# Shaping an antibody interface against a DUF951 domain-containing protein

The antibody Fv in this example covers a mixed surface on a DUF951 domain-containing protein. A lysine-bearing loop and a helix present positive charges, while neighbouring strands contribute hydrophobic side chains and some charged ones.

Target: MPLKLNVGDIVVLKKSHPCGGNEFEIKRVGMDFRIKCIKCGKELWIDRVNLEKRVRKVMQAEGGEEKA

Starting design: VH: QVQLVQSGAEVKKPGASVKVSCKAFGYDFIFDDIHWVRQAPGQGLEWVGWIDPADGETKYAQKFQGRVTMTRDTSISTAYMELSRLRSDDTAVYYCARENSDVQTMALDVWGQGTMVTVSS VL: DIQMTQSPSSVSASVGDRVTIACRASQDIMDQLNWYQQRPGKAPQLLIYAADTLQSGVPSRFSGSGSGTDFTLTINSLQPEDFATYYCQQGNGDIYTFGGGTKLEIK

The predicted pose of the binder on its target:
Amino acid sequence: MPLKLNVGDIVVLKKSHPCGGNEFEIKRVGMDFRIKCIKCGKELWIDRVNLEKRVRKVMQAEGGEEKA
Amino acid sequence: QVQLVQSGAEVKKPGASVKVSCKAFGYDFIFDDIHWVRQAPGQGLEWVGWIDPADGETKYAQKFQGRVTMTRDTSISTAYMELSRLRSDDTAVYYCARENSDVQTMALDVWGQGTMVTVSS
Amino acid sequence: DIQMTQSPSSVSASVGDRVTIACRASQDIMDQLNWYQQRPGKAPQLLIYAADTLQSGVPSRFSGSGSGTDFTLTINSLQPEDFATYYCQQGNGDIYTFGGGTKLEIK
């Protein structure tokens, strides 16, 4: 079953990064995803298969996320 | 210094198996996927598959499905690729490479020195 | 699988020249295209990732561009150490493929 991934959700990725951030806000949802690192602000494109492989946890926007 | 060091050259007969090792240095081994990529003499790069060292999950190129097995030993920071039922067109240099998941998606930023595997009768 | 087509397969050029190498994906891969340089007898090295971002330590004479299906690598003011084979690569869908390579030879 595919993960529920909506604009404004925060995904926690499996792997640590040199910038120290592993939390990304979903900025766009479509055929592909646009995600933004919370710590450094870098945005990148990623396809659903690669994103789902890397996701450890999804934090749904119910916890105070303002964007959609 | 981040580095991948591979086992030495192998000469095999058709029908045999080969197991190549790739030892990681200078980073936390479990955090980045290890890919295997081969290159036949005078030819281009061919992706064989990847392993996630954290849980041992693998994915293989369809061409190698059923003949390749990738494993790892996290206690010694080492990944392995075993290719069975060897044939002459498996003669190639086999590379391991690290996928850095930081600001790069799907990019292989550190490569081992390569292991020549020769399959001949 | 997504096929990656590189052109040309080889090119001859002189030191100081500008060289452009093309890579085409069989379907949209956004900006998720990586370039590698392989000198003779050596392992490949990451050159450019995400279409246009230089890996640390890569000289500014290298640049990448493109998105979707059509990508280019440009080398400005070719140096002797740039004579190598260049590969593009993608990993969408968690399946990785390389282009066939472009061999850059000294004229």

Binder residues carry the label VH or VL, and unlabelled residues belong to the target. Numbering is sequential along each chain and follows no antibody scheme. All structures and outcomes here express a computer model's judgement of the interface, and none was measured.

At the start, acidic VH residues pair with the target's K15, K53 and R54, while CDR-H3 also reaches H17, P18 and N50. VL meets the strand residues D32, W45 and D47, along with the helix.

## Step 1: VL position 32

Changing Q to A at position 32 of VL leaves predicted affinity about the same. The hydrogen bond to the W45 backbone disappears and the binder shifts, bringing VH V103 against F24 and taking VH W50 off K53. These changes may offset one another. The start remains the running best.

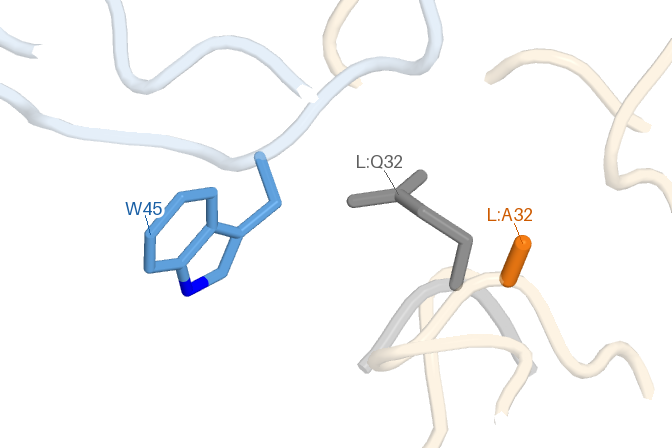
Q to A at VL position 32 near W45, with the old side chain gray, the new one orange and target residues blue. Dashes in these pictures mark polar contacts in a single prediction; the description keeps to bonds found in a majority of the models.

## Step 2: VL position 93

The mutation G to K at position 93 of VL has little effect on predicted binding. This CDR-L3 residue keeps its backbone hydrogen bond to D47, and the lysine adds contact with V49 without evident benefit.

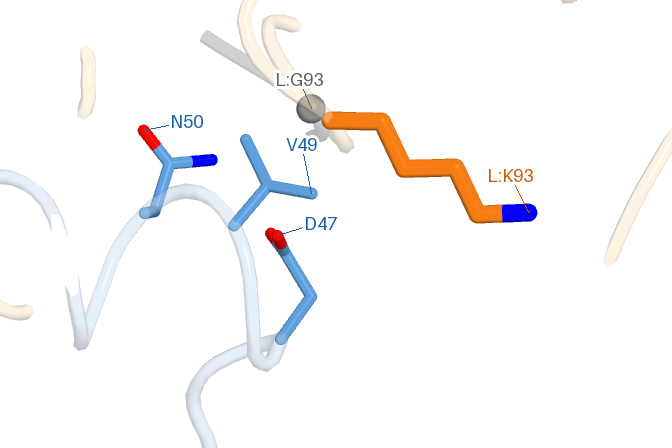
G to K at VL position 93, beside target D47, V49 and N50.

## Step 3: VL position 93

Substituting G to T at position 93 of VL is predicted to weaken binding. The complex cannot be modelled reliably, so the fate of the bond to D47 is unknown. Since the longer lysine fits, threonine's branching close to the backbone is a likelier problem than its size.

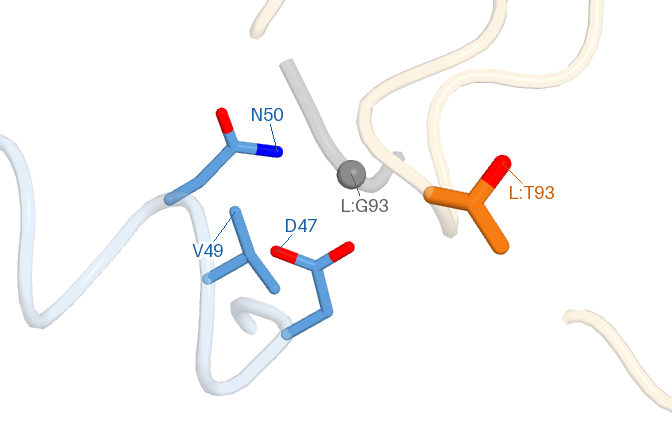
G to T at VL position 93, with target D47, V49 and N50.

## Step 4: VL position 93

With G to H at position 93 of VL, predicted affinity is essentially unchanged. Histidine preserves the backbone bond to D47 and rests against both D47 and V49. There is apparently room for a ring, but the running best keeps glycine.

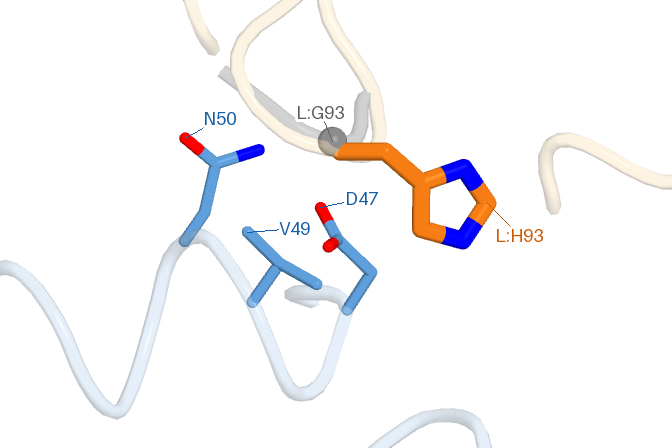
G to H at VL position 93, near target D47, V49 and N50.

## Step 5: VL position 96

Changing Y to F at position 96 of VL makes no appreciable difference to predicted binding. The tyrosine only grazes N50 and R54, and phenylalanine has no consistent target contact. The hydroxyl therefore seems to contribute little.

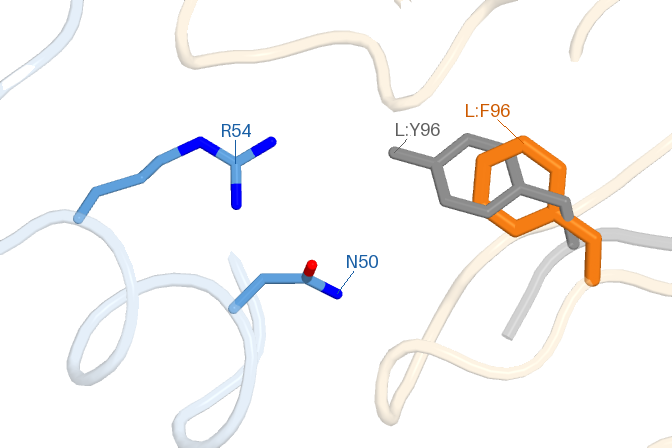
Y to F at VL position 96, with target N50 and R54.

## Step 6: VH position 101

Predicted affinity holds level after S to Q at position 101 of VH. Serine in this CDR-H3 position lies against K15, whereas the longer glutamine merely brushes K15 and S16. A new contact between VH V103 and F24 may compensate. The start is still the running best.

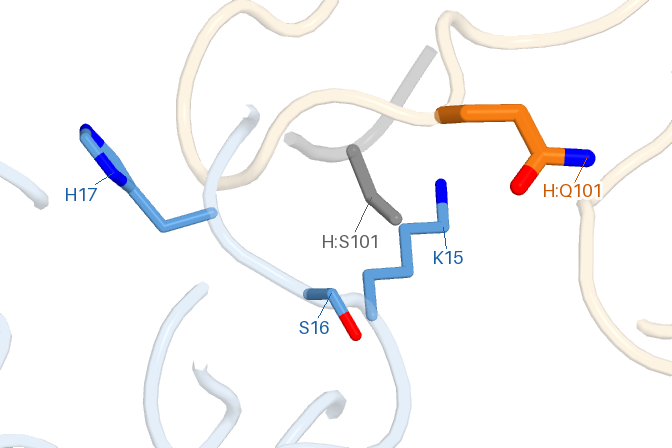
S to Q at VH position 101, beside target K15, S16 and H17.

## Step 7: VH position 54

The mutation A to E at position 54 of VH is predicted to strengthen binding. Alanine in this CDR-H2 position makes no lasting contact with the target, but glutamate forms salt bridges with K14 and R56. Its reach and negative charge probably let it use a basic patch that alanine cannot. This variant becomes the running best.

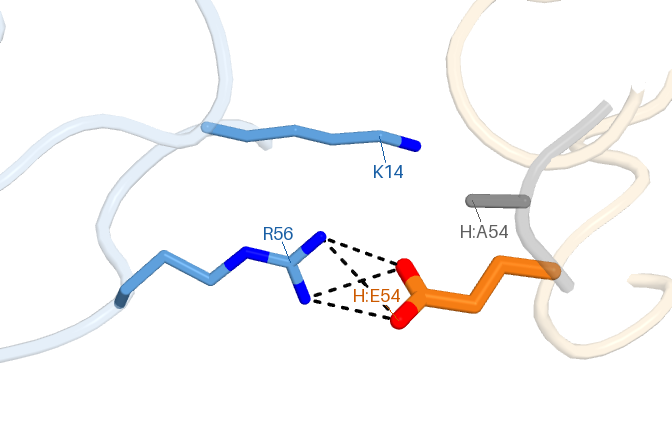
A to E at VH position 54, with target K14 and R56.

## Step 8: VH position 50

Exchanging W to E at position 50 of VH leaves predicted binding much as it was. Tryptophan's packing against K53 gives way to a salt bridge, while VL D94 leaves V49 and also pairs with K53. Lysine offers both a hydrocarbon stem and a charged tip, which may explain why either partner serves. Tryptophan stays.

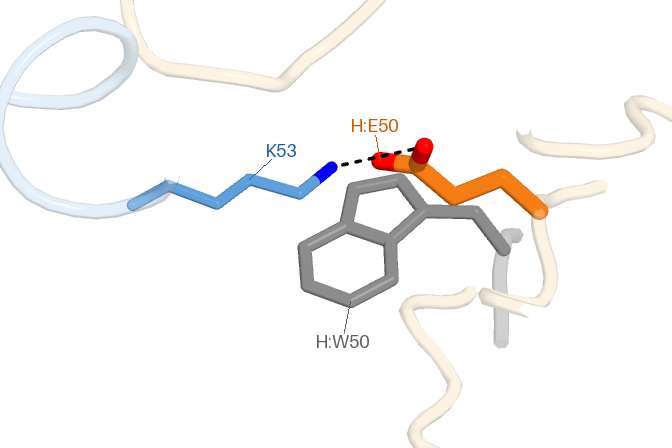
W to E at VH position 50, next to target K53.

## Step 9: VL position 30

Predicted affinity is lower with M to Y at position 30 of VL. Both side chains lie against D32 and W45, and tyrosine even adds a hydrogen bond to D32. Elsewhere, VH V103 loses contact with L13. The local contacts do not explain the decline, although a rigid ring may seat the binder less well than flexible methionine.

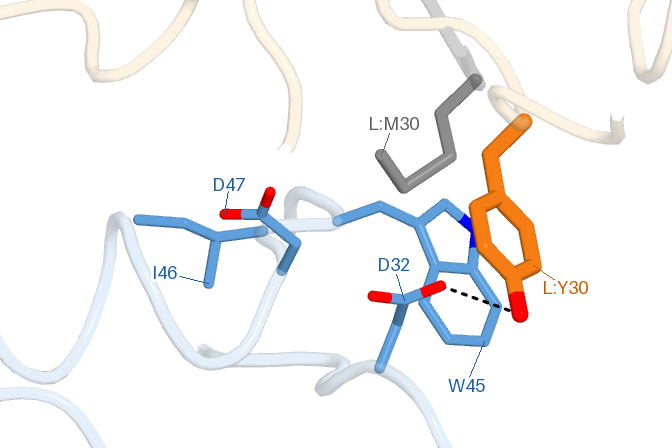
M to Y at VL position 30, with target D32, W45, I46 and D47.

## Step 10: VH position 103

The mutation V to I at position 103 of VH is about neutral for predicted binding. Isoleucine retains the contacts with L13, K15 and F24 and the main-chain hydrogen bond with S16, while trading L44 for I46 and R54. This largely hydrophobic patch seems to accept either residue, and valine is retained.

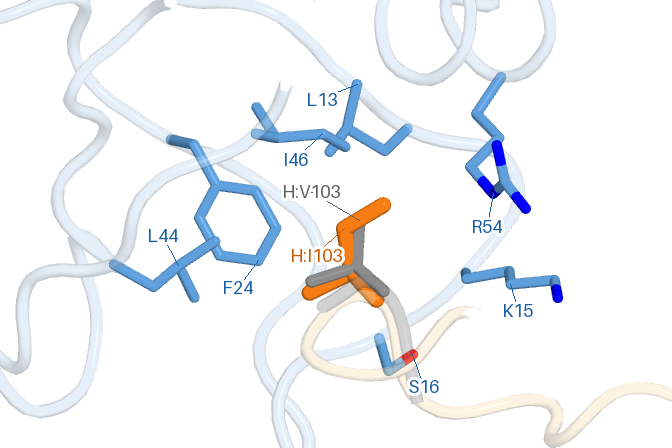
V to I at VH position 103, among target L13, K15, S16, F24, L44, I46 and R54.

## Step 11: VH position 106

Changing M to H at position 106 of VH is predicted to diminish binding sharply. Methionine rests against N50 in the target helix, whereas the histidine variant has no dependable modelled placement. A stiff, polar ring may be a poor substitute for a pliable, nonpolar chain.

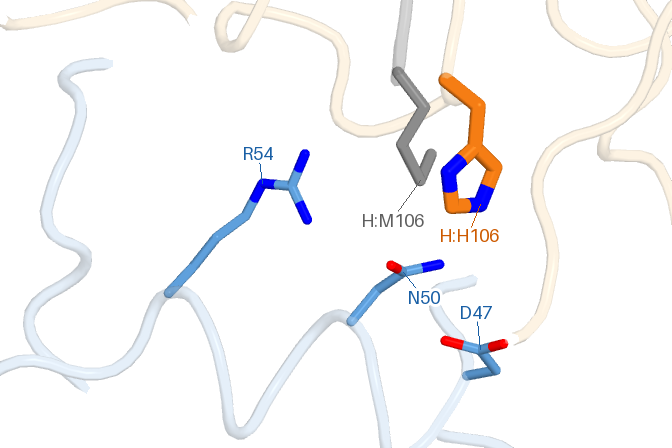
M to H at VH position 106, near target D47, N50 and R54.

## Step 12: VH position 52

With D to W at position 52 of VH, predicted affinity is lower. In the running best, the aspartate forms a salt bridge with K14. Tryptophan touches K14, K15 and K53 but carries no charge, suggesting that broader contact cannot replace charge pairing here.

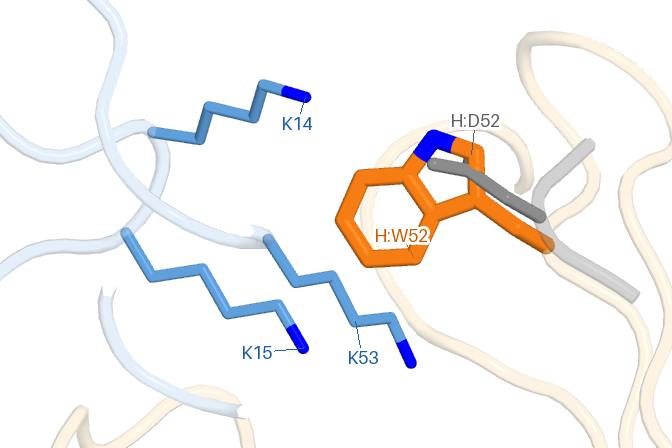
D to W at VH position 52, with target K14, K15 and K53.

## Step 13: VH position 106

The mutation M to Y at position 106 of VH is predicted to weaken binding greatly. No trustworthy arrangement of the complex emerges to show what replaces methionine's contact with N50. As with histidine, the ring may fit poorly against the helix.

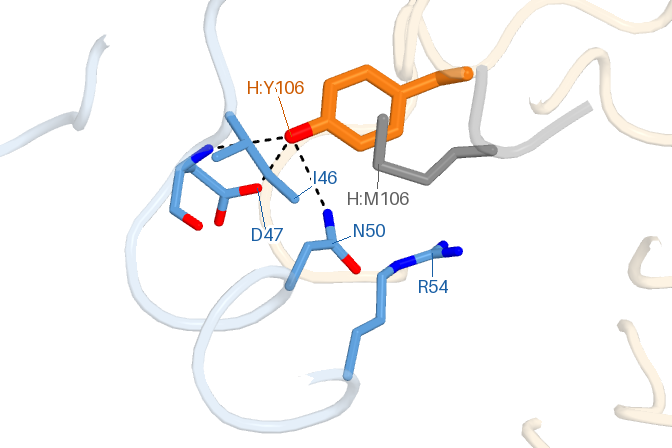
M to Y at VH position 106, beside target I46, D47, N50 and R54.

## Step 14: VH position 106 and VL position 32

Together, M to S at position 106 of VH and Q to L at position 32 of VL give much lower predicted affinity. They remove the methionine that meets N50 and the amide that bonds to the W45 backbone, and the new contacts cannot be assigned reliably. Earlier steps make methionine's loss the likelier cause, but neither mutation is tested alone.

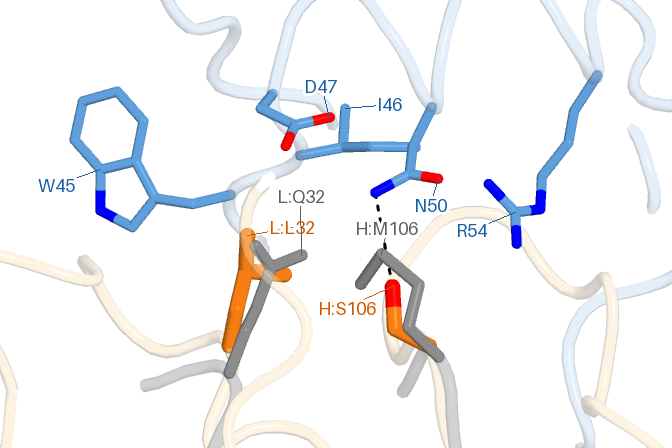
M to S at VH position 106 and Q to L at VL position 32, with target W45, I46, D47, N50 and R54.

## Step 15: VH position 100 and VL position 93

Together, N to T at position 100 of VH and G to N at position 93 of VL are predicted to boost binding greatly. Their backbone hydrogen bonds, to K15 and D47 respectively, persist, and VL N93 adds contact with V49. VH M106 now also reaches I46 and R54, while VH Q104 exchanges L44 for P18.

The gain may reflect a better seating of CDR-H3, since lysine and histidine also reached V49 without benefit. Neither mutation can be credited alone, and both enter the running best.

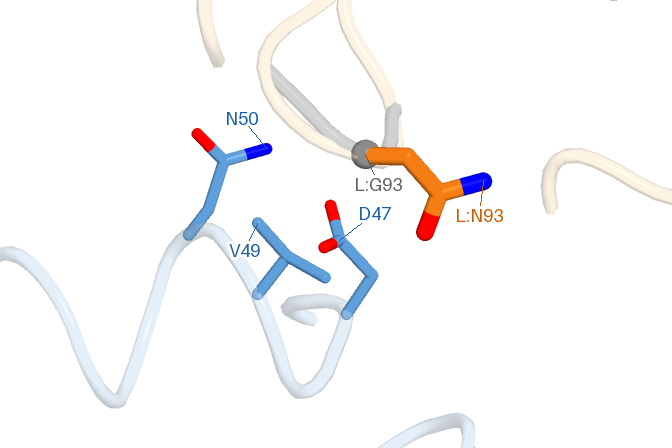
G to N at VL position 93, with target D47, V49 and N50.

## Step 16: VH position 102

Predicted affinity is higher after D to N at position 102 of VH. Both residues sit against P18, so the contacts offer no explanation. One possibility is that a neutral amide is easier to shield from water beside proline than a charged carboxylate. The mutation is carried forward.

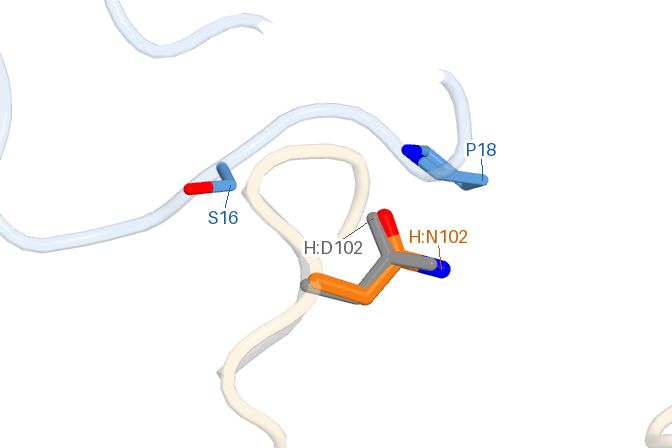
D to N at VH position 102, near target S16 and P18.

## Step 17: VH position 106

Repeated in the new running best, M to Y at position 106 of VH is again predicted to diminish binding severely. Methionine here nestles among K15, I46, N50 and R54. Tyrosine keeps only N50 from that set, though it adds hydrogen bonds to D47, including its backbone. VH D33 also loses its salt bridge with R54. The new bonds apparently cannot repay the lost packing and charge pairing.

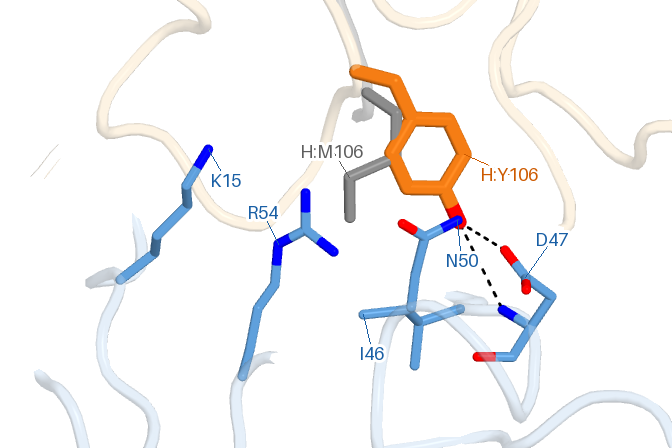
M to Y at VH position 106, among target K15, I46, D47, N50 and R54.

## Step 18: VL position 91

Changing G to A at position 91 of VL makes predicted affinity far lower. The backbone bond to N50 survives, but VH D33 loses its salt bridge with R54, VH S101 its main-chain bond with S16, and VH V103 its contact with L44. New contacts from VH V103 to L13 and VL M30 to D47 evidently fail to compensate. The added methyl group may disturb how the binder's loops fit together.

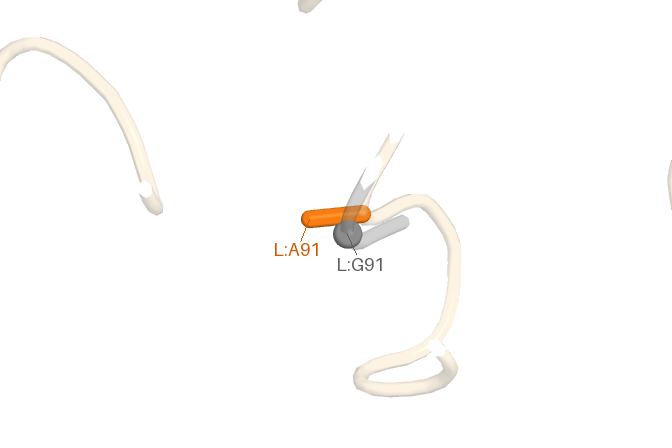
Close-up of G to A at VL position 91.

## The best design

The variant from step 16 ranks highest, with far stronger predicted binding than the start. In VH it carries A to E at position 54, N to T at position 100 and D to N at position 102. In VL it carries G to N at position 93. Its interface is modelled with confidence.

Final design: VH: QVQLVQSGAEVKKPGASVKVSCKAFGYDFIFDDIHWVRQAPGQGLEWVGWIDPEDGETKYAQKFQGRVTMTRDTSISTAYMELSRLRSDDTAVYYCARETSNVQTMALDVWGQGTMVTVSS VL: DIQMTQSPSSVSASVGDRVTIACRASQDIMDQLNWYQQRPGKAPQLLIYAADTLQSGVPSRFSGSGSGTDFTLTINSLQPEDFATYYCQQGNNDIYTFGGGTKLEIK

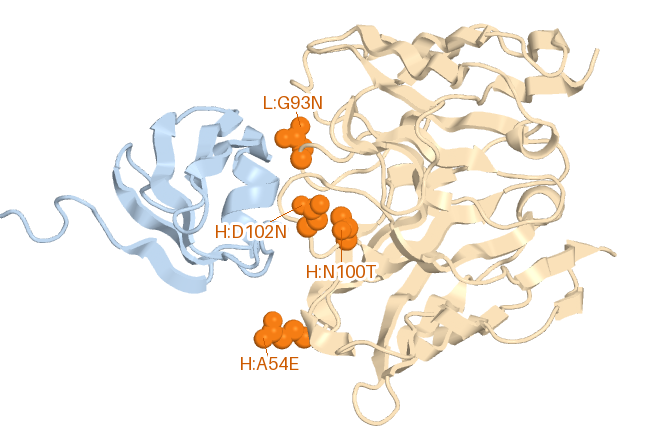
The whole final complex, with the target pale blue, the binder pale orange and side chains that differ from the start as orange spheres.

## What this target wants from a binder

The predictions favor acidic side chains facing the target's basic surface: VH D52 and VH E54 at K14, the latter also reaching R56, and VH D33 and VH E99 at R54, the latter also reaching K15. They also favor a CDR-H3 whose backbone bonds to K15 and S16, with an aliphatic residue at VH 103, neutral asparagine at VH 102 beside P18, and flexible methionine at VH 106 against the helix.

In VL, the preferred residues are methionine at position 30 against D32 and W45, and glycine at position 91, whose backbone bonds to N50. Asparagine at VL 93, beside D47 and V49, is favored in combination with threonine at VH 100. VH 50, VH 101, VL 32 and VL 96 tolerate the single mutations tried.

The predictions argue most strongly against rings at VH 106 and even a methyl side chain at VL 91. They also disfavor tryptophan at VH 52, tyrosine at VL 30 and threonine at VL 93. On this surface, an added contact is worth having only if the surrounding packing and charge pairs can accommodate it.